# Fitting a minibinder to a LytTR family regulator

The chemical problem at this site is how to cover exposed leucine, methionine and proline side chains while accommodating the acids and lysines beside them. Burying nonpolar surface is generally favorable, but taking water away from a charge is costly unless it finds a partner. The target is a two-component transcriptional regulator of the LytTR family from Sphingobacteriaceae, possibly a single domain of it.

Target sequence: MRCLICAIVEDEPLAVQMLKGYISKRSDLTLVATIDNVYDFHVIIKRITPDIIFLDFKTPGFDGDVDKILDQISPNSIVINTSASPLSRFRNKEEIENNNKVYELLKPFSLEKFNECIDFLLAIGHFQ

The starting binder, a helical protein of 64 residues: MILTSDEILDILDDDEFDKMVNKLVEYVEKYGPDGAEKLLVEDDDDDDDDEGYIFYQFFLFFMR

Modelled complex:
């Protein structure tokens, strides 16, 4: 099984520290970028094709346009919403339910919930 | 006194940080984010525990 590369998009240092800690405990994940604004996200995502993007939609520069963000990522990348608010506050429910690229892991979450999320994504075969 | 997120990270070692994350998760799972915040404000007994104040600031920054 290959190691999956991850990026964090989050401006709150406490949340970044939690995610770094959780990622470091998994041998199948490698953190390659920590991004604290949507503008740097646009630049970096063109050069790095992460398997998983942990994204807080409250990060500065994001103004609720979830579709714009999703249009800029690789079709093979998965976004995990790690904000405190579900995506249904930004998009209609039907659009979210028909999307296989975005998953919810709302903060705060335990290491156990983080591991369950990653294990689920591995089990459903999104990654090669 | 109001701490910043970076000051909180300087104060807490790794075990203390993990403990605060787990406590935050427990409170939000039990009471929801609004209920947990209200409970923390109403926990105004004679306990001057610095850990309680740090946890309250941690909660506010993390859940923003």
């Amino acid at each position: 099984m290959r190691c999956l590369i991850c990026a964090i998009v989050e401006d709150e240092p406490l949340a970044v520290q939690m995610l770094k800690g959780y990622i470091s405990k998994r041998s199948d994940l490698t953190l390659v970028a920590t991004i604290d604004n949507v503008y740097d996200f646009h630049v970096i995502i063109k050069r790095i094709t992460p398997d998983i993007i942990f994204l807080d939609f409250k990060t500065p520069g994001f103004d609720g346009d979830v579709d714009k963000i999703l249009d800029q990522i690789s079709p093979n990348s998965i976004v995990i919403n790690t904000s405190a608010s579900p995506l249904s506050r930004f998009r209609n429910k039907e659009e979210i339910e028909n999307n296989n690229k975005v998953y919810e892991l709302l903060k705060p979450f335990s290491l156990e919930k983080f591991n369950e999320c990653i294990d689920f994504l591995l089990a459903i075969g999104h990654f090669q | 006194m109001i701490l910043t997120s970076d000051e909180i990270l300087d104060i807490l070692d790794d075990d203390e940080f993990d403990k605060m994350v787990n406590k935050l998760v427990e409170y939000v799972e039990k009471y929801g984010p609004d209920g947990a915040e209200k409970l923390l404000v109403e926990d105004d007994d004679d306990d001057d525990d610095d850990e309680g104040y740090i946890f309250y600031q941690f909660f506010l920054f993390f859940m923003r």

All structures and binding outcomes here are computed rather than measured, and they may be mistaken.

In the starting model, binder helix 1 lies against target E12, P13, L14 and Q17. Helix 2 runs from target L14 and M18 to the target loop spanning K107 to S110, and helix 4 also touches both patches. Each design is built from, and compared with, the best design so far, and its replacements carry forward only if predicted binding improves.

Design 1. Checked in silico, D to E at position 6 with F to H at position 58 looks like a downgrade. Binder E6 rests more fully on target P13, while H58 meets target L14 as the phenylalanine did. The more polar imidazole may be a poorer partner for leucine, though the two effects cannot be separated.

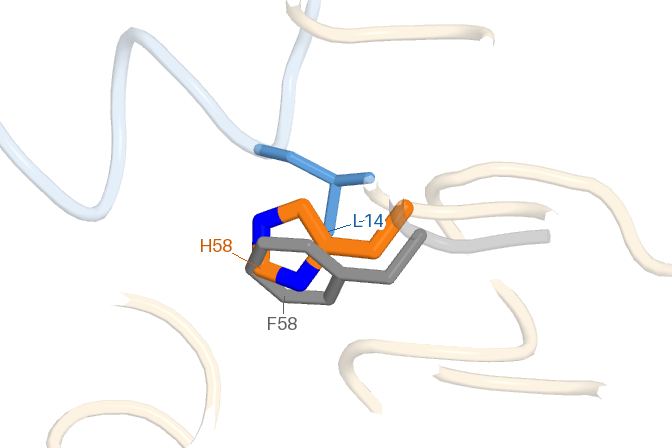
F to H at binder position 58 beside target L14, with the old side chain gray, the new one orange and the target blue. In every panel, a dashed line is a polar contact in that particular model; the description keeps to bonds found in a majority of the models.

Design 2. For P to K at position 33 with F to Y at position 61, the predicted verdict is favorable. Binder K33, in helix 3, grazes target A84 and S85, where proline had no lasting contact, and Y61 keeps a ring on target L14. The lysine's reach or the added hydroxyl could be helping, and both replacements carry forward.

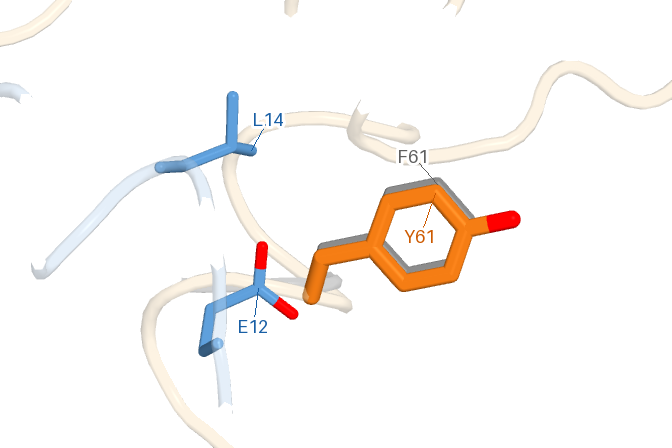
F to Y at binder position 61, with target E12 and L14.

Design 3. The binder takes D to E at position 10 and F to L at position 62, and computed binding is essentially unchanged. Neither acid at position 10 engages the target. Binder L62 keeps target L14, A15 and K107 but gives up M18 and P108, suggesting that the ring's full reach is dispensable. Neither replacement is kept.

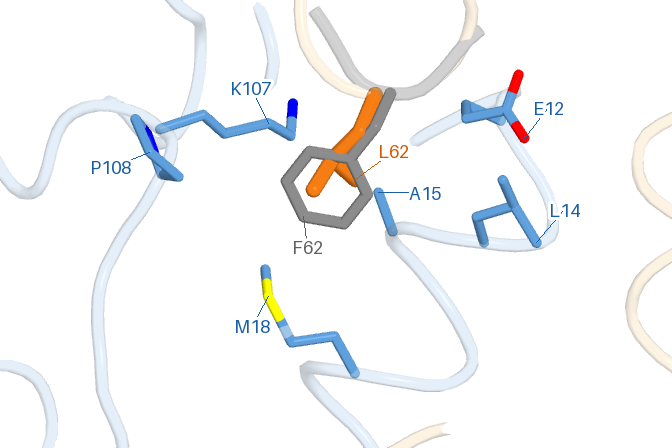
F to L at binder position 62, with target L14, A15, M18, K107 and P108.

Design 4. Modelling D to E at position 6 with F to E at position 17 points to weaker binding. Binder E6 again settles on target P13. Binder F17 covered target L14, Q17 and M18, whereas glutamate only brushes Q17, so lost nonpolar cover is the likely cost.

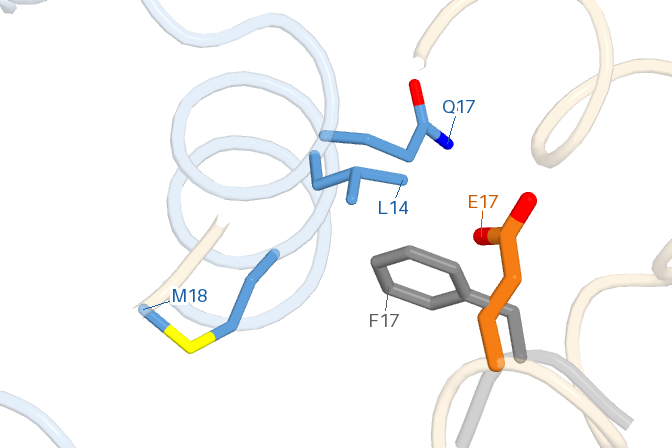
F to E at binder position 17, with target L14, Q17 and M18.

Design 5. For F to Y at position 17, F to I at position 58 and Y to F at position 61, the computed verdict is unfavorable. All three still touch target L14, and binder Y17 adds a hydrogen bond to its backbone. Elsewhere, binder D18 gains a salt bridge to target K25, while binder M63 leaves target K107. These mixed changes do not clearly explain the decline.

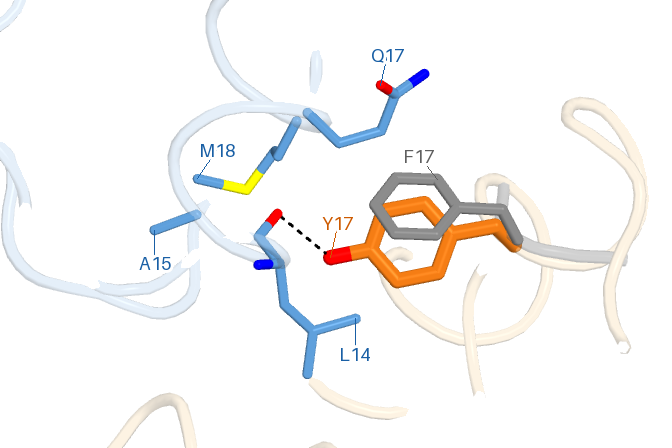
F to Y at binder position 17, with target L14, A15, Q17 and M18.

Design 6. The replacements are L to F at position 9, Y to F at position 61 and R to Q at position 64, and predicted binding falls steeply. Binder L9 lay across target P13, L14 and Q17, but phenylalanine holds only Q17. Binder F61 merely skims target L14, and Q64 loses a faint contact with target E12. Looser packing around target L14 is a plausible cause.

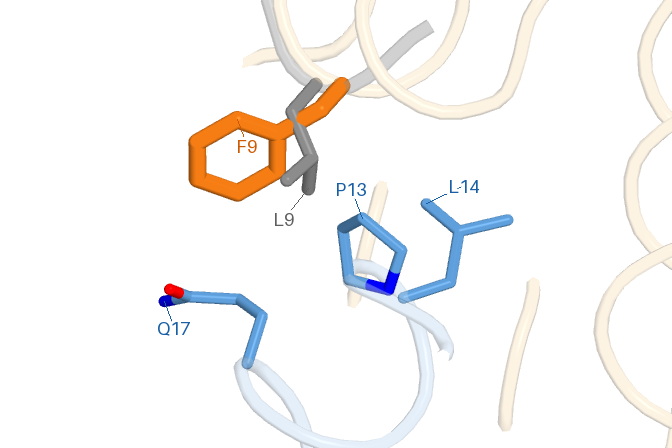
L to F at binder position 9, with target P13, L14 and Q17.

Design 7. In silico, V to A at position 25 with M to D at position 63 looks like a step down. Binder A25 still meets target P108, F109 and S110, but D63 abandons methionine's contacts with target K107 and P108 and just grazes A84. New polar contacts elsewhere, including a salt bridge from binder E29 to target K113, apparently fail to compensate.

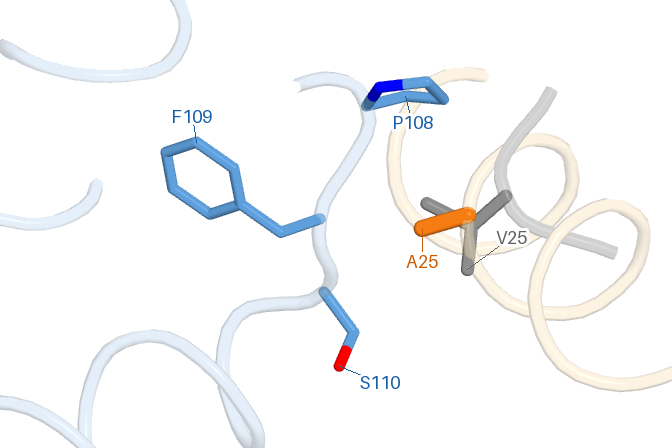
V to A at binder position 25, with target P108, F109 and S110.

Design 8. With K to A at position 33, F to Y at position 58 and M to L at position 63, the predicted verdict is strongly unfavorable. Binder A33 loses the light touch on target A84 and S85, and Y58 stays on target L14. Branched L63 scarcely reaches target K107 and P108. A looser hold on that loop may contribute, despite a new backbone hydrogen bond between binder R64 and target K58.

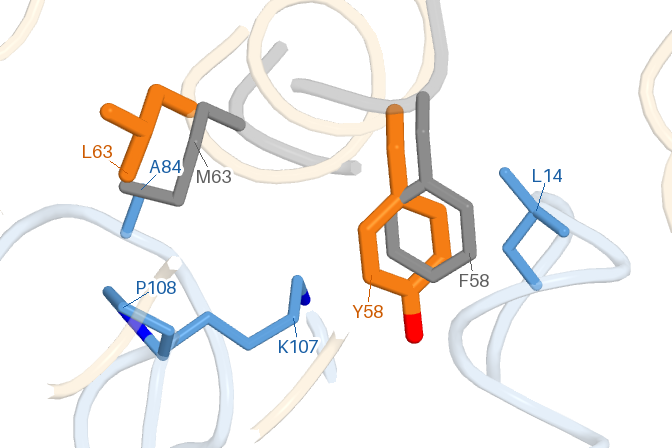
M to L at binder position 63 and F to Y at position 58, with target L14, A84, K107 and P108.

Design 9. The binder receives L to Q at position 9 and Y to Q at position 61, and modelled binding stays about level. Binder Q9 still lies on target P13 and L14, and hydrogen bonds to target Q17 and the P13 backbone. Those bonds may offset binder Q61's thinner contact with target L14 and binder M63's loss of target K107. The pair is not kept.

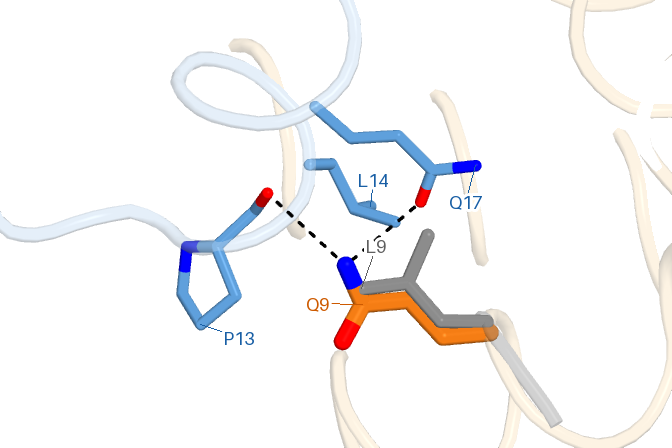
L to Q at binder position 9, with target P13, L14 and Q17.

Design 10. Checked computationally, S to R at position 5 with F to L at position 62 looks like a downgrade. Binder R5 trades serine's hydrogen bond to target E12 for a salt bridge but leaves target L14, and binder L9 slips off target P13. Binder L62 behaves as in the neutral design 3, so suspicion falls on the bulky arginine.

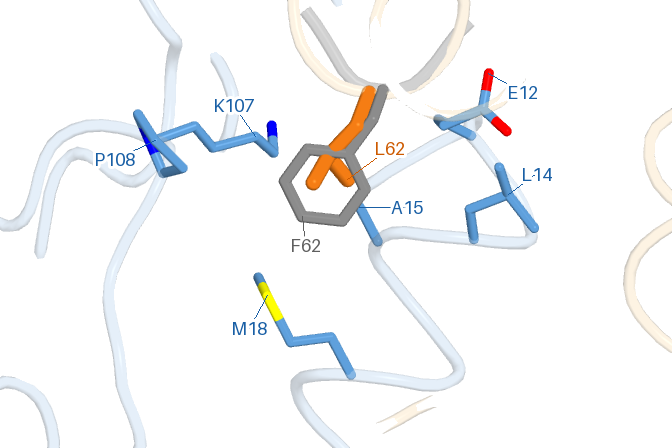
F to L at binder position 62, with target E12, L14, A15, M18, K107 and P108.

Design 11. For G to D at position 52 with F to M at position 62, the modelled verdict is favorable. Binder M62 keeps target L14, A15 and M18 while releasing K107 and P108, and binder Y61 gains contact with target E12. Flexible methionine may fit more easily, or D52, which makes no steady target contact, may stiffen helix 4 relative to glycine. Both carry forward.

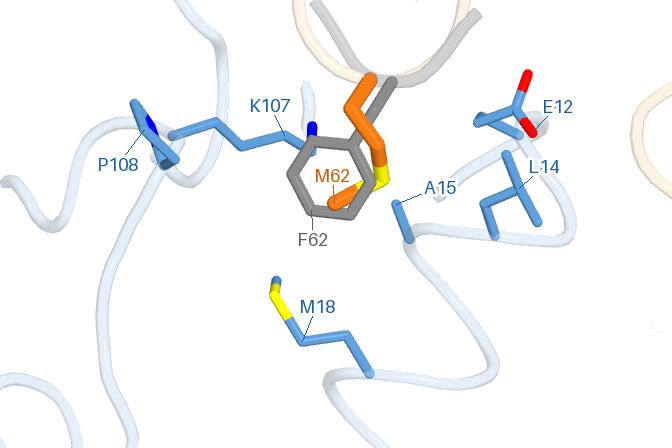
F to M at binder position 62, with target L14, A15, M18, K107 and P108.

Design 12. The replacements are S to P at position 5 and L to F at position 9, and the predicted outcome is a decline. This time binder F9 retains target P13, L14 and Q17. Binder P5 stays on target P13 and L14 but has no hydroxyl to bond with target E12, which may account for part of the loss.

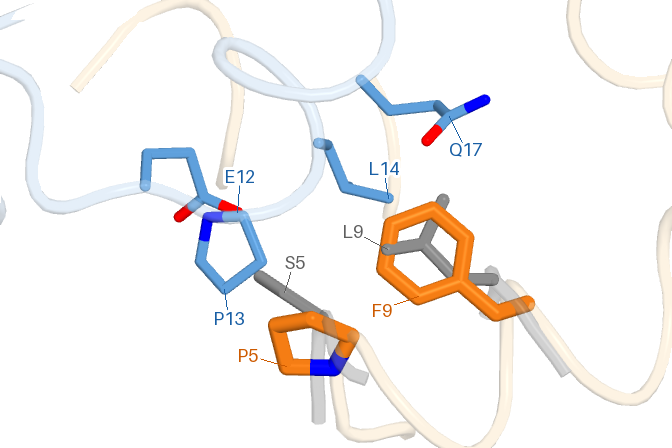
L to F at binder position 9 and S to P at position 5, with target E12, P13, L14 and Q17.

Design 13. In silico, S to N at position 5 with M to W at position 62 looks like a severe downgrade. The binder cannot be placed reliably, so its new contacts are unknown. Tryptophan may be too large for methionine's place against target L14, A15 and M18, though the serine that bonded to target E12 is also gone.

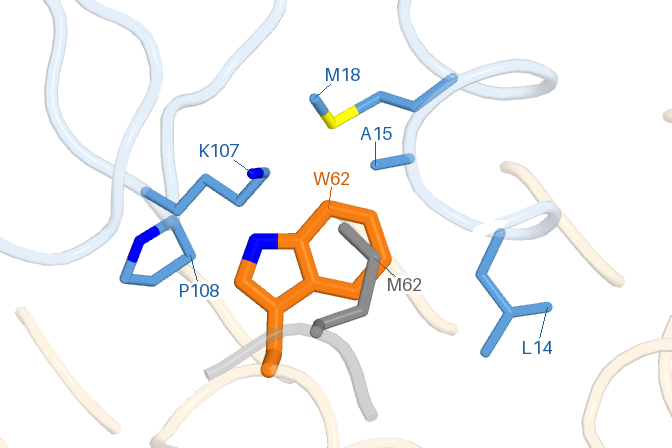
M to W at binder position 62, with target L14, A15, M18, K107 and P108.

Design 14. For F to K at position 17 with Y to A at position 61, the computed verdict is heavily unfavorable. Binder K17 keeps none of the ring's contacts with target L14, Q17 and M18, and A61 hardly reaches target E12 and L14. Removing both rings probably leaves this nonpolar patch poorly covered.

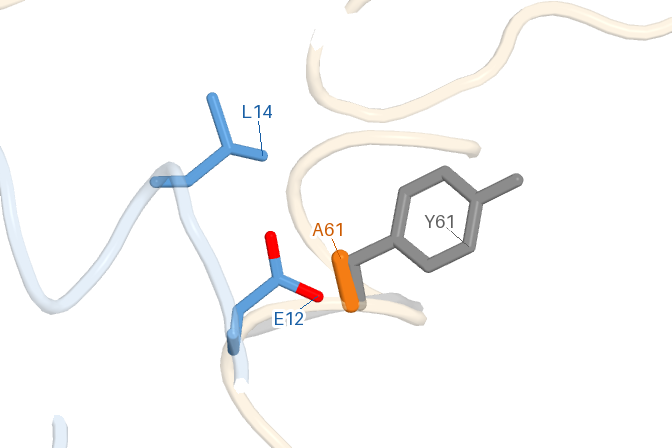
Y to A at binder position 61, with target E12 and L14.

Design 15. The binder takes L to K at position 39, L to A at position 40 and D to A at position 44, and predicted binding improves. None of these helix 3 positions steadily touches the target, before or after. Binder K33, however, now hydrogen bonds to the backbone of target A84, so the effect may come indirectly from how the helix sits. All three carry forward.

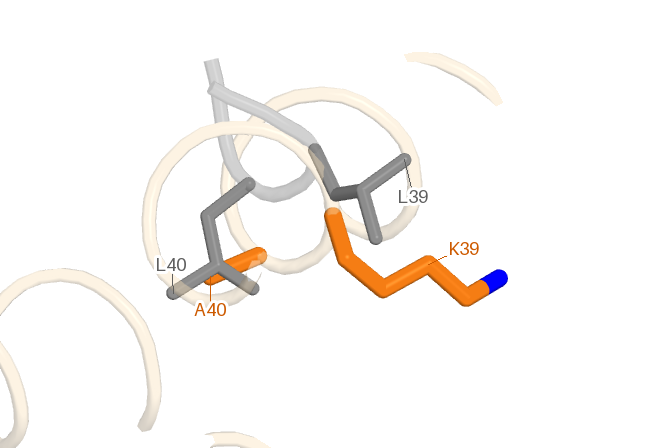
L to K at binder position 39 and L to A at position 40, with no target residue near enough to draw.

Design 16. Modelling S to I at position 5, V to I at position 28 and K to E at position 33 points to much weaker binding. Binder I28 stays on target P108, but I5 loses the hydrogen bond to target E12, and E33 the one to target A84. Neither new side chain can act as a donor, which probably matters. Binder I8, L9 and Y61 also lose target L14, P13 and E12, respectively.

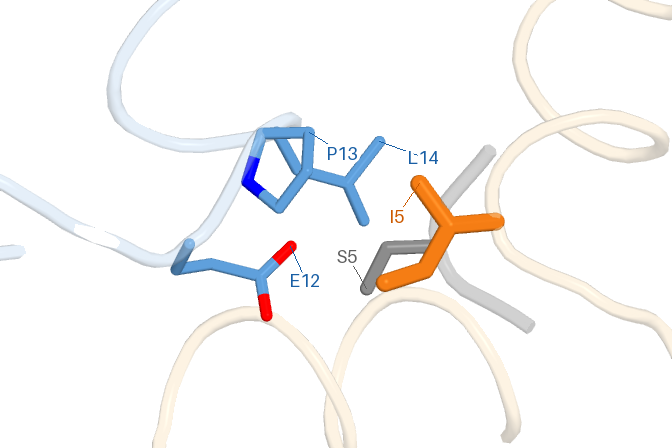
S to I at binder position 5, with target E12, P13 and L14.

Design 17. For L to V at position 24, V to K at position 25 and M to H at position 63, the predicted verdict is sharply unfavorable. All three original side chains lay against target P108. No trustworthy pose emerges, so it is only an inference that shorter or more polar side chains spoil the nonpolar surface around that proline.

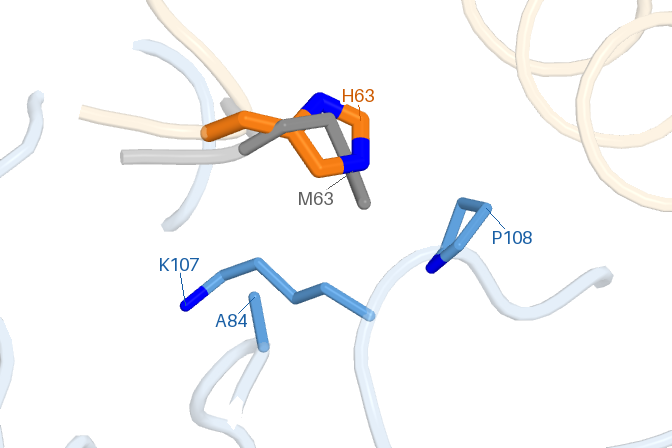
M to H at binder position 63, laid onto the earlier design's pose, with target A84, K107 and P108.

The best design overall is design 15: MILTSDEILDILDDDEFDKMVNKLVEYVEKYGKDGAEKKAVEDADDDDDDEDYIFYQFFLYMMR

It combines the replacements of designs 2, 11 and 15 and is predicted to bind far better than the start. Its interface is modelled with confidence and includes a salt bridge from binder R64 to target D11.

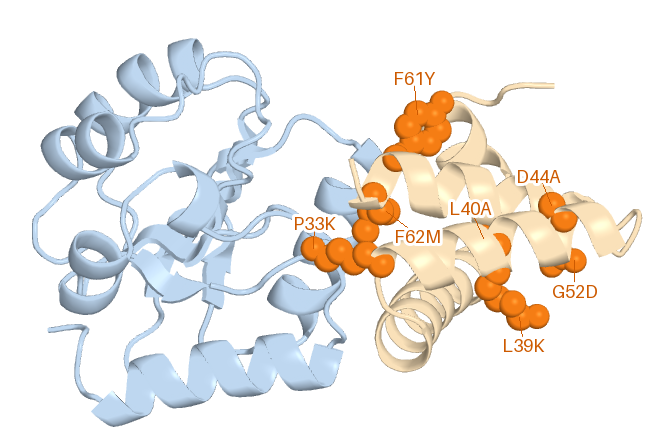
The final complex, target pale blue and binder pale orange, with side chains that differ from the start as orange spheres.

The predictions favor largely nonpolar cover over two patches. Binder I8, L9, F17, V21, F58, Y61 and M62 surround target L14 and M18, while binder L24, V25, V28 and M63 gather around target P108. The favored side chains are phenylalanine at binder positions 17 and 58 and methionine at 62 and 63. Leucine at 62 appears tolerable, as do paired glutamines at 9 and 61. At the edges, the predictions favor hydrogen bond donors: small binder S5 for target E12, and long binder K33 for the backbone of target A84.

They disfavor designs with a charge at binder position 17, phenylalanine at 9, tryptophan at 62, polar residues facing target P108, or the loss of binder S5 or K33. Because every replacement comes with at least one other, each of these preferences remains an inference.